# A nanobody on the helices of PTS lactose/cellobiose transporter subunit IIA

The starting design is a 117-residue nanobody that sits against a highly charged, helical face of its target, PTS lactose/cellobiose transporter subunit IIA from Gammaproteobacteria. All structures and changes in binding described here come from computation, not measurement.

Target: MDNSEMEGLLIELITNAGEARSCAMQALYTARENKWQEVDECLRQAKQAVREAHKIQTRLIGMDEGEGKVKVTLITVHAQDHLMNALLCLDLAEEIIVLRKEIAVSQ

Starting nanobody: QVQLAESGGGLVQPGGSLRLSCSASGGFKGIEDMGWYRQAPGKQRELVASIRLTRDHSTNYADSVKGRFTISRDNVEKRVYLEMNNLKPEDTAVYYCNAEARFDEYWGQGTQVTVSS

The predicted pose of the binder on its target:
Amino acid sequence: MDNSEMEGLLIELITNAGEARSCAMQALYTARENKWQEVDECLRQAKQAVREAHKIQTRLIGMDEGEGKVKVTLITVHAQDHLMNALLCLDLAEEIIVLRKEIAVSQ
Amino acid sequence: QVQLAESGGGLVQPGGSLRLSCSASGGFKGIEDMGWYRQAPGKQRELVASIRLTRDHSTNYADSVKGRFTISRDNVEKRVYLEMNNLKPEDTAVYYCNAEARFDEYWGQGTQVTVSS
């Protein structure tokens, strides 16, 4: 794998992870307004971006073949951090949205 | 690899009812959401109803089916159902079961629903 191909995959991974985090945060902001159908749409968009980012990670794992064929640099680690942060953000956003629904019902 | 099996489609007159059923190989293990999409000829696939299998088990419906369709889950038989009442010709479509895991999405083969006199 050449450096240009690797850079392209890492940019795409970061882009989709950023999309996922952005959509998860938008779902949280939308939940403040009790617009639950729009919240669900934002969450679906976030989950789709997670799946796209994970496909790139799976491709990288496949290229590595478990033998270290893919060189790991600080940039590759950094791209992984973006994906992990997006996954955590999405999980927490979904839990906070459940809490918001409970508060809305009690009012 | 999760495989989805749908049943319950068919031909029905306007105003009639149908109940769609979907099961997933391995049950609900690893699946966070399930639902039904539909696609009419010449149209894009659209969400009909979904149910969360984790967290609060909330449901969501397209505006066009609210009050007529009900999605539900059976934790014993590991199935998701779509009860469709007061069917209209506009509901004619292929209905697809969908399941979403954390990193994967699965689709059934589809079942035809035809609402016609």
């Amino acid at each position: 794998m050449d450096n240009s191909e690797m850079e392209g995959l890492l940019i795409e991974l970061i882009t989709n992870a950023g999309e996922a985090r952005s959509c998860a945060m938008q779902a949280l902001y939308t939940a403040r307004e009790n617009k639950w159908q729009e919240v669900d749409e934002c969450l679906r968009q976030a989950k789709q971006a997670v799946r796209e980012a994970h496909k790139i990670q799976t491709r990288l794992i496949g290229m590595d073949e478990g033998e270290g064929k893919v060189k790991v640099t600080l940039i590759t680690v950094h791209a992984q951090d973006h994906l992990m942060n997006a996954l955590l953000c999405l999980d927490l956003a979904e839990e906070i949205i459940v809490l918001r629904k409970e508060i809305a019902v009690s009012q | 690899q999760v495989q989805l099996a749908e049943s319950g489609g068919g031909l029905v007159q306007p105003g009639g009812s149908l109940r769609l059923s979907c099961s997933a190989s391995g049950g609900f293990k690893g699946i966070e959401d399930m639902g039904w999409y539909r696609q009419a000829p010449g149209k894009q696939r659209e969400l009909v109803a979904s149910i969360r299998l984790t967290r609060d088990h909330s449901t969501n419906y397209a505006d066009s089916v609210k009050g007529r369709f009900t999605i539900s889950r059976d934790n014993v038989e590991k199935r998701v159902y779509l009860e469709m009442n007061n069917l209209k010709p506009e509901d004619t479509a292929v209905y697809y079961c969908n399941a979403e895991a954390r990193f994967d999405e699965y689709w059934g083969q589809g079942t035809q629903v035809t609402v016609s006199s």

Residues are numbered sequentially along each chain, not by an antibody scheme. In CDR1, the binder's D33 forms a salt bridge with target K47. In CDR2, R52 pairs with target E94 but lies near the like charges of K47 and K101. Binder R55 reaches the target's acidic D91, E94 and E95, while binder D56 rests on target V98 and pairs with K101.

In CDR3, E100 and E105 both pair with target R51. Binder R102 lies against target L87 and bridges to D91, and binder F103 nestles against target V50, H54 and L87.

## CDR3 near L87, and CDR1 near K47

Trial 1 changes the binder by R102W, and what follows is a large predicted loss of binding. The arginine lies along target L87 and ends in a salt bridge to D91, whereas the tryptophan variant cannot be placed reliably. A rigid, uncharged ring probably makes a poor substitute beside that acid. The starting design remains the parent sequence, the best so far and the base for the next trial.

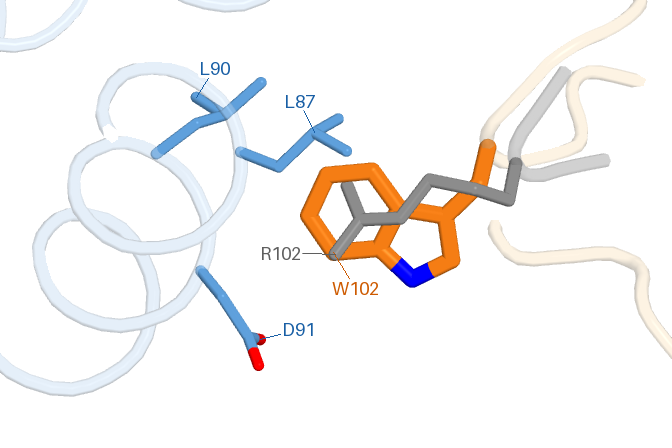
R102W beside target L87, L90 and D91, with the old side chain in gray, the new one in orange and target residues in blue. The close-ups each come from a single predicted structure, whose polar contacts are dashed; the discussion ignores those that don't recur across predictions.

Introduced together in trial 2, R102K/D104S is a predicted setback. Lysine keeps the salt bridge to target D91 but loses the contact with L87, while position 104 only grazes target R51 with either side chain. Charge alone may not be enough at 102, though the two mutations cannot be separated here.

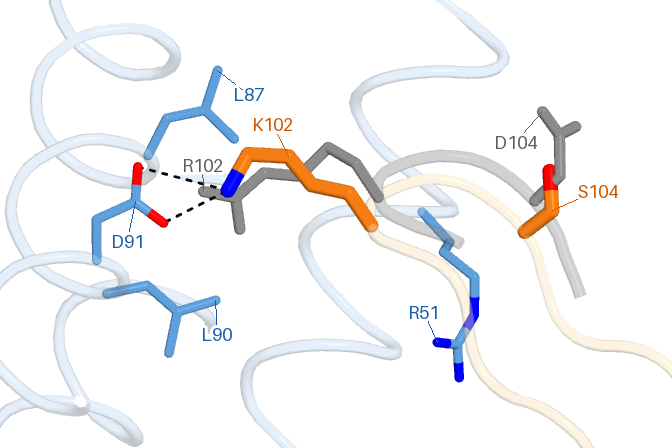
R102K/D104S with target R51, L87, L90 and D91.

In terms of predicted binding, trial 3's D33Y/R102L is a step backward from the parent sequence. Y33 merely brushes target K47, and L102 only skims target V50, R51 and L87. Both original salt bridges are gone, as is the one from binder D56 to target K101, so the blame cannot be pinned on one mutation.

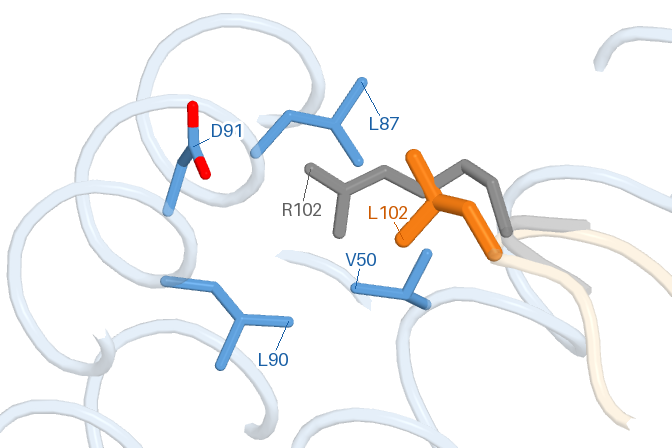
R102L with target V50, L87, L90 and D91.

Trial 4 makes the mutation F103N, and predicted binding suffers. Phenylalanine covers target V50, H54 and L87, but with asparagine no dependable bound position emerges. A small polar amide is likely a poor match for this largely nonpolar patch.

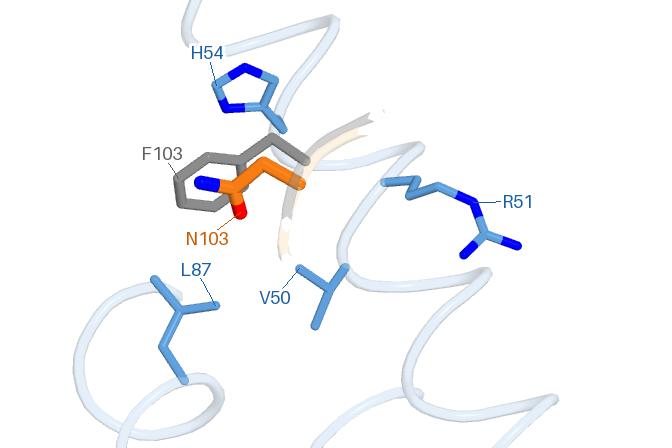
F103N with target V50, R51, H54 and L87.

On its own in trial 5, D33Y is a setback for predicted binding. The salt bridge to target K47 becomes a hydrogen bond, and although binder R52 no longer sits near that lysine's like charge, the relief apparently does not compensate. This mutation may therefore account for some of the loss in trial 3.

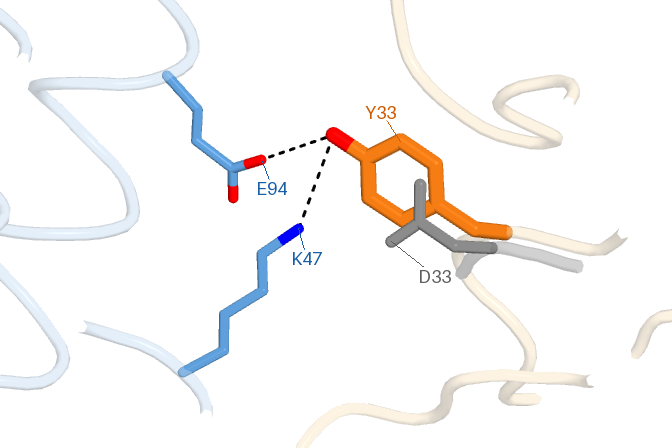
D33Y with target K47 and E94.

Trial 6, A101S, is neither a predicted gain nor a loss. Alanine has only a glancing contact with target R51 and serine has no consistent one, so this side chain seems to matter little. The parent sequence stays as it is.

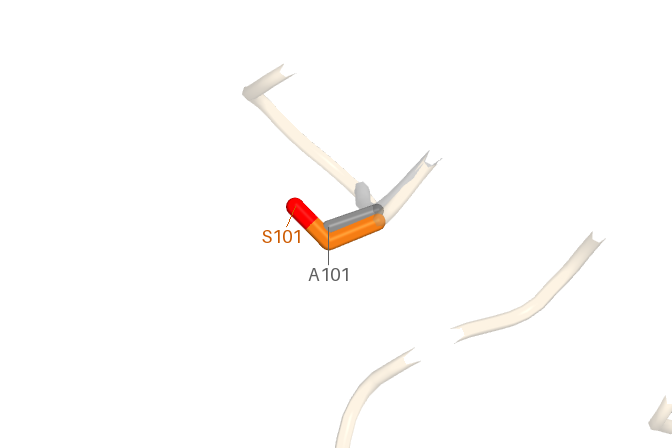
A101S, with no target residue close enough to be drawn.

## CDR2 and CDR3 on either side of the site

Trial 7 changes two loops with D56N/F103Q, and predicted binding is badly impaired. The mutations remove the charge that pairs with target K101 and the ring that covers target V50, H54 and L87. The resulting complex is too uncertain to show which matters more.

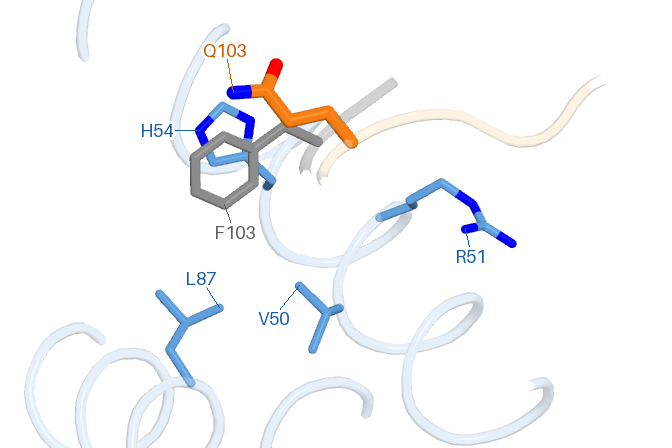
F103Q with target V50, R51, H54 and L87.

Introduced alone in trial 8, F103A is a severe predicted setback, again without a trustworthy bound structure. Alanine is nonpolar, but its methyl group cannot span target V50, H54 and L87. Together with the asparagine result, this suggests the patch needs a large surface laid against it.

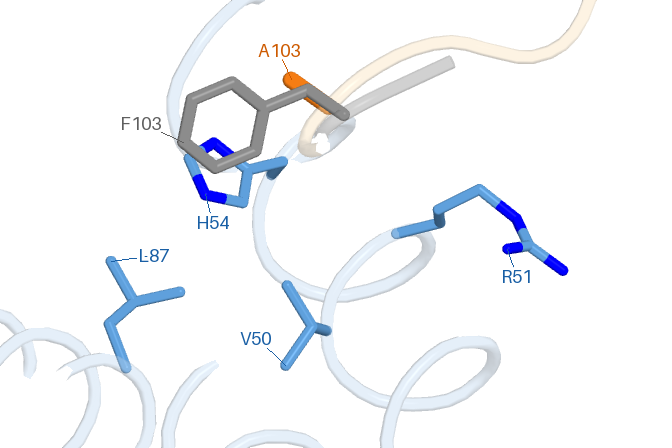
F103A with target V50, R51, H54 and L87.

For predicted binding, trial 9's R55Y/E100Y is a long step backward. It gives up the salt bridges from binder R55 to target D91, E94 and E95, and from binder E100 to target R51. Where the tyrosines would sit is unresolved, and neither can be judged individually.

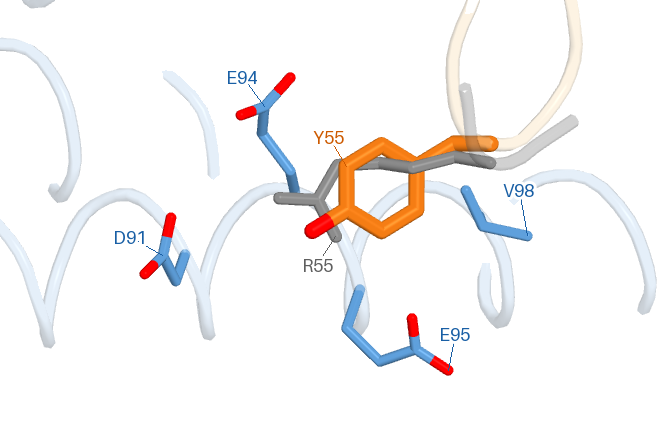
R55Y with target D91, E94, E95 and V98.

Trial 10 changes the binder by D56W, and predicted binding improves. Aspartate touches target V98 and pairs with K101. Tryptophan spreads across target L43, E94, I97, V98 and K101 and hydrogen-bonds to D40. Its broad ring can cover both hydrophobic residues and the carbon stems of charged ones, which plausibly outweighs the lost salt bridge.

Other contacts shift too. Binder E32 gains a salt bridge to target K47, binder S58 hydrogen-bonds to target D40, and binder E100 settles against target R51, while binder R55 lets go of target D91. The D56W variant becomes the parent sequence.

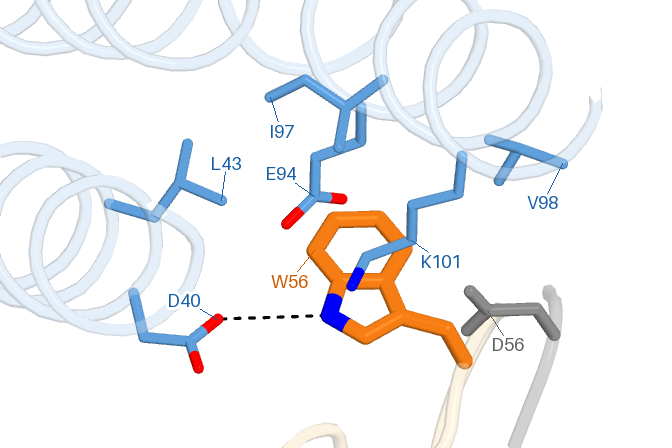
D56W with target D40, L43, E94, I97, V98 and K101.

## The charged residues around K47, R51 and E94

Introduced into this new parent in trial 11, D33E is a predicted setback. The charge is unchanged, yet the longer side chain loses the salt bridge to target K47 and finds no lasting partner. Binder W56 also loses its hydrogen bond to target D40, and binder R102 loses contacts it has in this parent with target L90 and E94. Even one extra methylene seems able to unsettle the neighborhood.

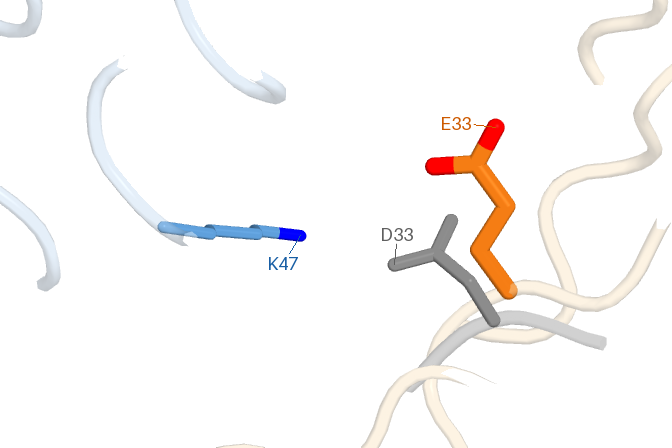
D33E with target K47.

Trial 12, E100G, leaves predicted binding level with the parent sequence. Glycine gives up the packing and salt bridge with target R51, but the backbone of binder A101 now hydrogen-bonds to that arginine. Binder E32 also ends up near the like charge of target E94. The changes appear to cancel, and the mutation is not kept.

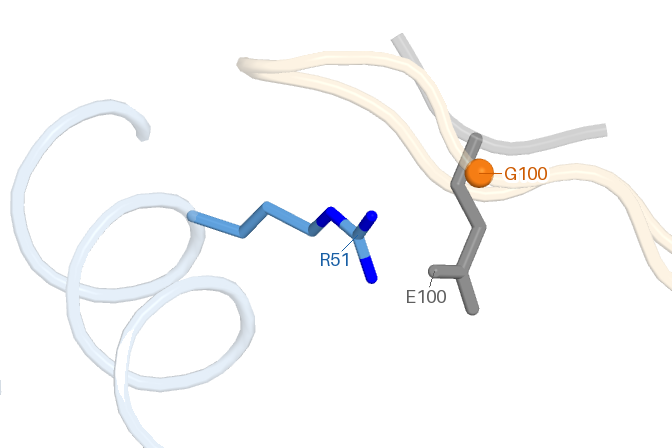
E100G with target R51.

Trial 13 combines D33E/R55Y, and the result is stronger predicted binding. Position 33 switches its salt bridge from target K47 to R44. Y55 lies against target E94, E95 and V98 as the arginine did, with a hydrogen bond to E95 replacing the salt bridges. The gain comes despite like charges drawing close: binder E32 to target E94, and binder R102 to target K47.

D33E alone hurts this same parent, so its effect seems to depend on its company. R55Y is never tried alone and cannot take sole credit. Both mutations join D56W in the parent sequence.

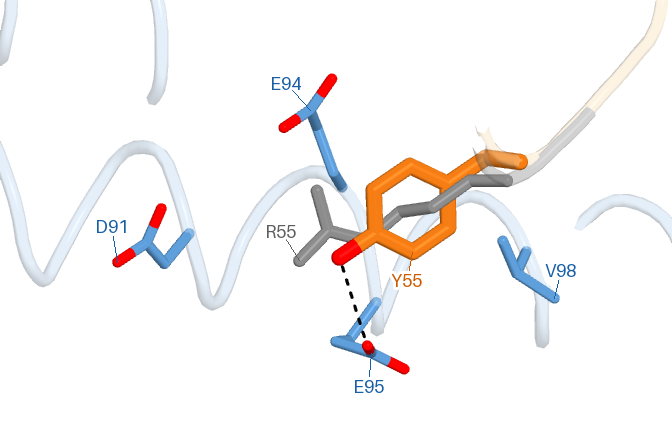
R55Y with target D91, E94, E95 and V98.

In trial 14, Y55I is a major setback for predicted binding. Tyrosine covers target E94, E95 and V98 and hydrogen-bonds to E95, while the isoleucine variant has no credible placement. A shorter, branched side chain with no polar tip probably suits this acidic surface poorly.

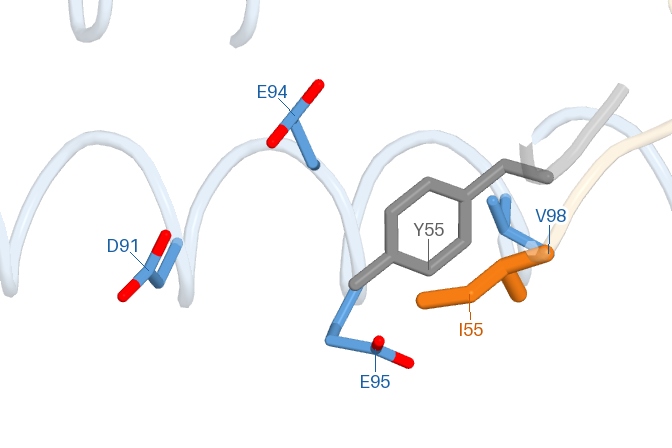
Y55I with target D91, E94, E95 and V98.

Trial 15 revisits E100G, which this time is a predicted improvement over the parent sequence. Again the salt bridge to target R51 goes and the backbone of binder A101 bonds to it instead. Now, however, binder S50 also gains a hydrogen bond to target R44, and the framework residue N60 trades packing against R44 for a hydrogen bond to target D40.

Glycine's flexibility may let the binder settle more closely once D33E/R55Y is in place, though the contacts do not establish that. E100G is carried forward.

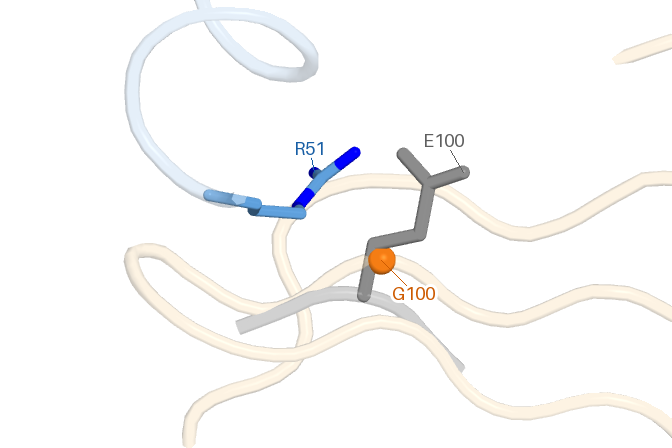
E100G with target R51.

## Side chains facing E95 and L87

Trial 16 changes the binder by Y55K, with no net effect on predicted binding. Tyrosine's packing against target E94, E95 and V98 gives way to salt bridges with E94 and E95, and binder E32 is no longer close to E94. Charge pairing and aromatic coverage look like comparable ways to meet this surface. The parent sequence keeps Y55.

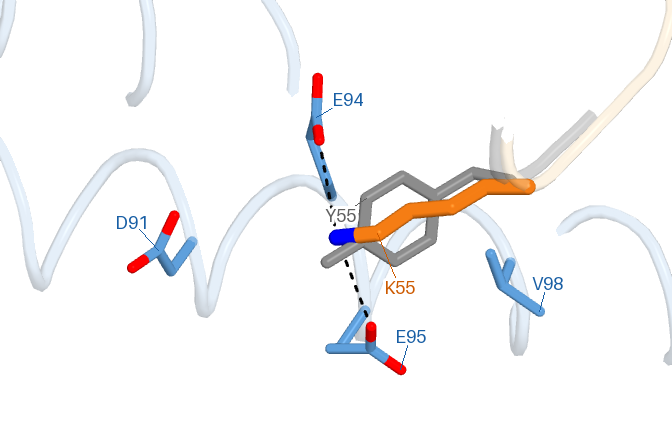
Y55K with target D91, E94, E95 and V98.

In trial 17, F103Y is a neutral change for predicted binding. Tyrosine covers target V50, H54 and L87 just as phenylalanine does, and its hydroxyl adds no new contact. This supports the idea that the ring is what matters, and F103 stays.

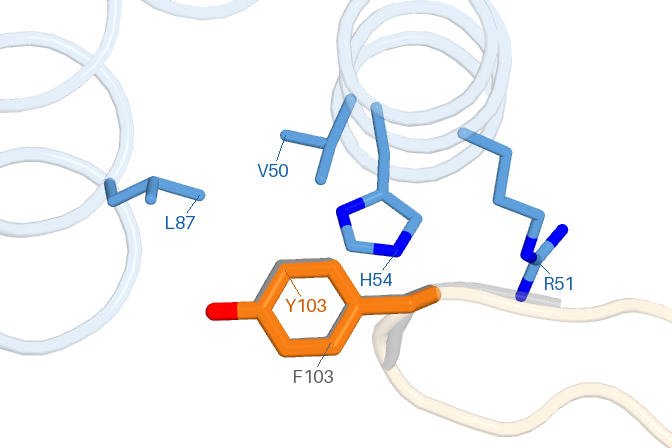
F103Y with target V50, R51, H54 and L87.

In terms of predicted binding, trial 18's R102F falls far behind the parent sequence. The salt bridge to target D91 is forfeited, and the binder's position becomes uncertain. As with tryptophan, an aromatic ring seems unable to stand in for this arginine.

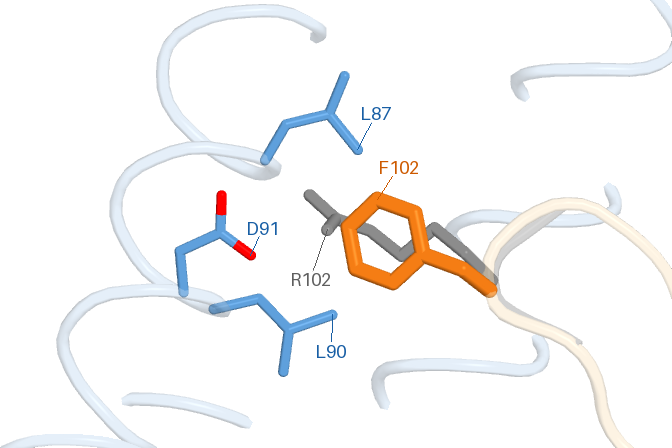
R102F laid onto the earlier design's pose, with target L87, L90 and D91.

## What this surface asks of a binder

The best design overall is the one from trial 15, carrying D33E/R55Y/D56W/E100G. It is predicted to bind far better than the start, and its interface is modelled with confidence.

Final nanobody: QVQLAESGGGLVQPGGSLRLSCSASGGFKGIEEMGWYRQAPGKQRELVASIRLTYWHSTNYADSVKGRFTISRDNVEKRVYLEMNNLKPEDTAVYYCNAGARFDEYWGQGTQVTVSS

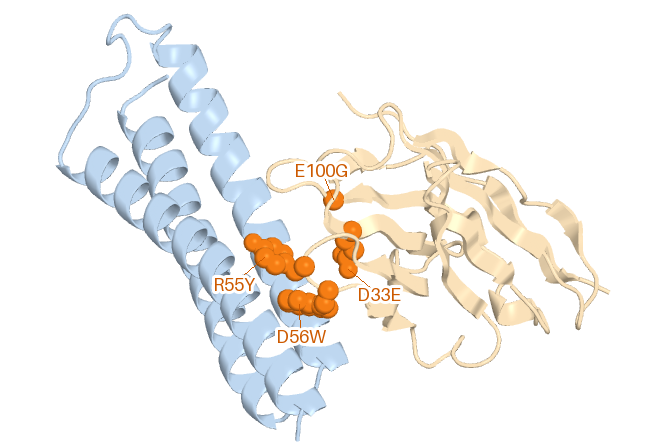
The whole final complex, with the target in pale blue, the binder in pale orange and side chains that differ from the start as orange spheres.

The predictions favor an aromatic anchor on each side of the site. Tryptophan at binder position 56 covers target L43, I97 and V98 and hydrogen-bonds to D40, while phenylalanine or tyrosine at 103 covers target V50, H54 and L87. Between them, arginine is preferred at 102, facing target D91. Position 55 does well with tyrosine or lysine, both long enough to bring a polar tip to target E94 and E95.

The target's basic residues are met in ways that depend on context. In the final model, binder E32 and E33 pair with target K47 and R44, but glutamate at 33 is favored only alongside Y55. Target R51 takes hydrogen bonds from the CDR3 backbone, and in this setting glycine at 100 does better than a salt-bridging glutamate.

The predictions argue against shrinking the ring at 103, putting an aromatic at 102, or using isoleucine at 55 or tyrosine at 33. They also discourage judging a design by its salt bridges alone: on this charged surface, some can be traded for broad packing and well-placed hydrogen bonds.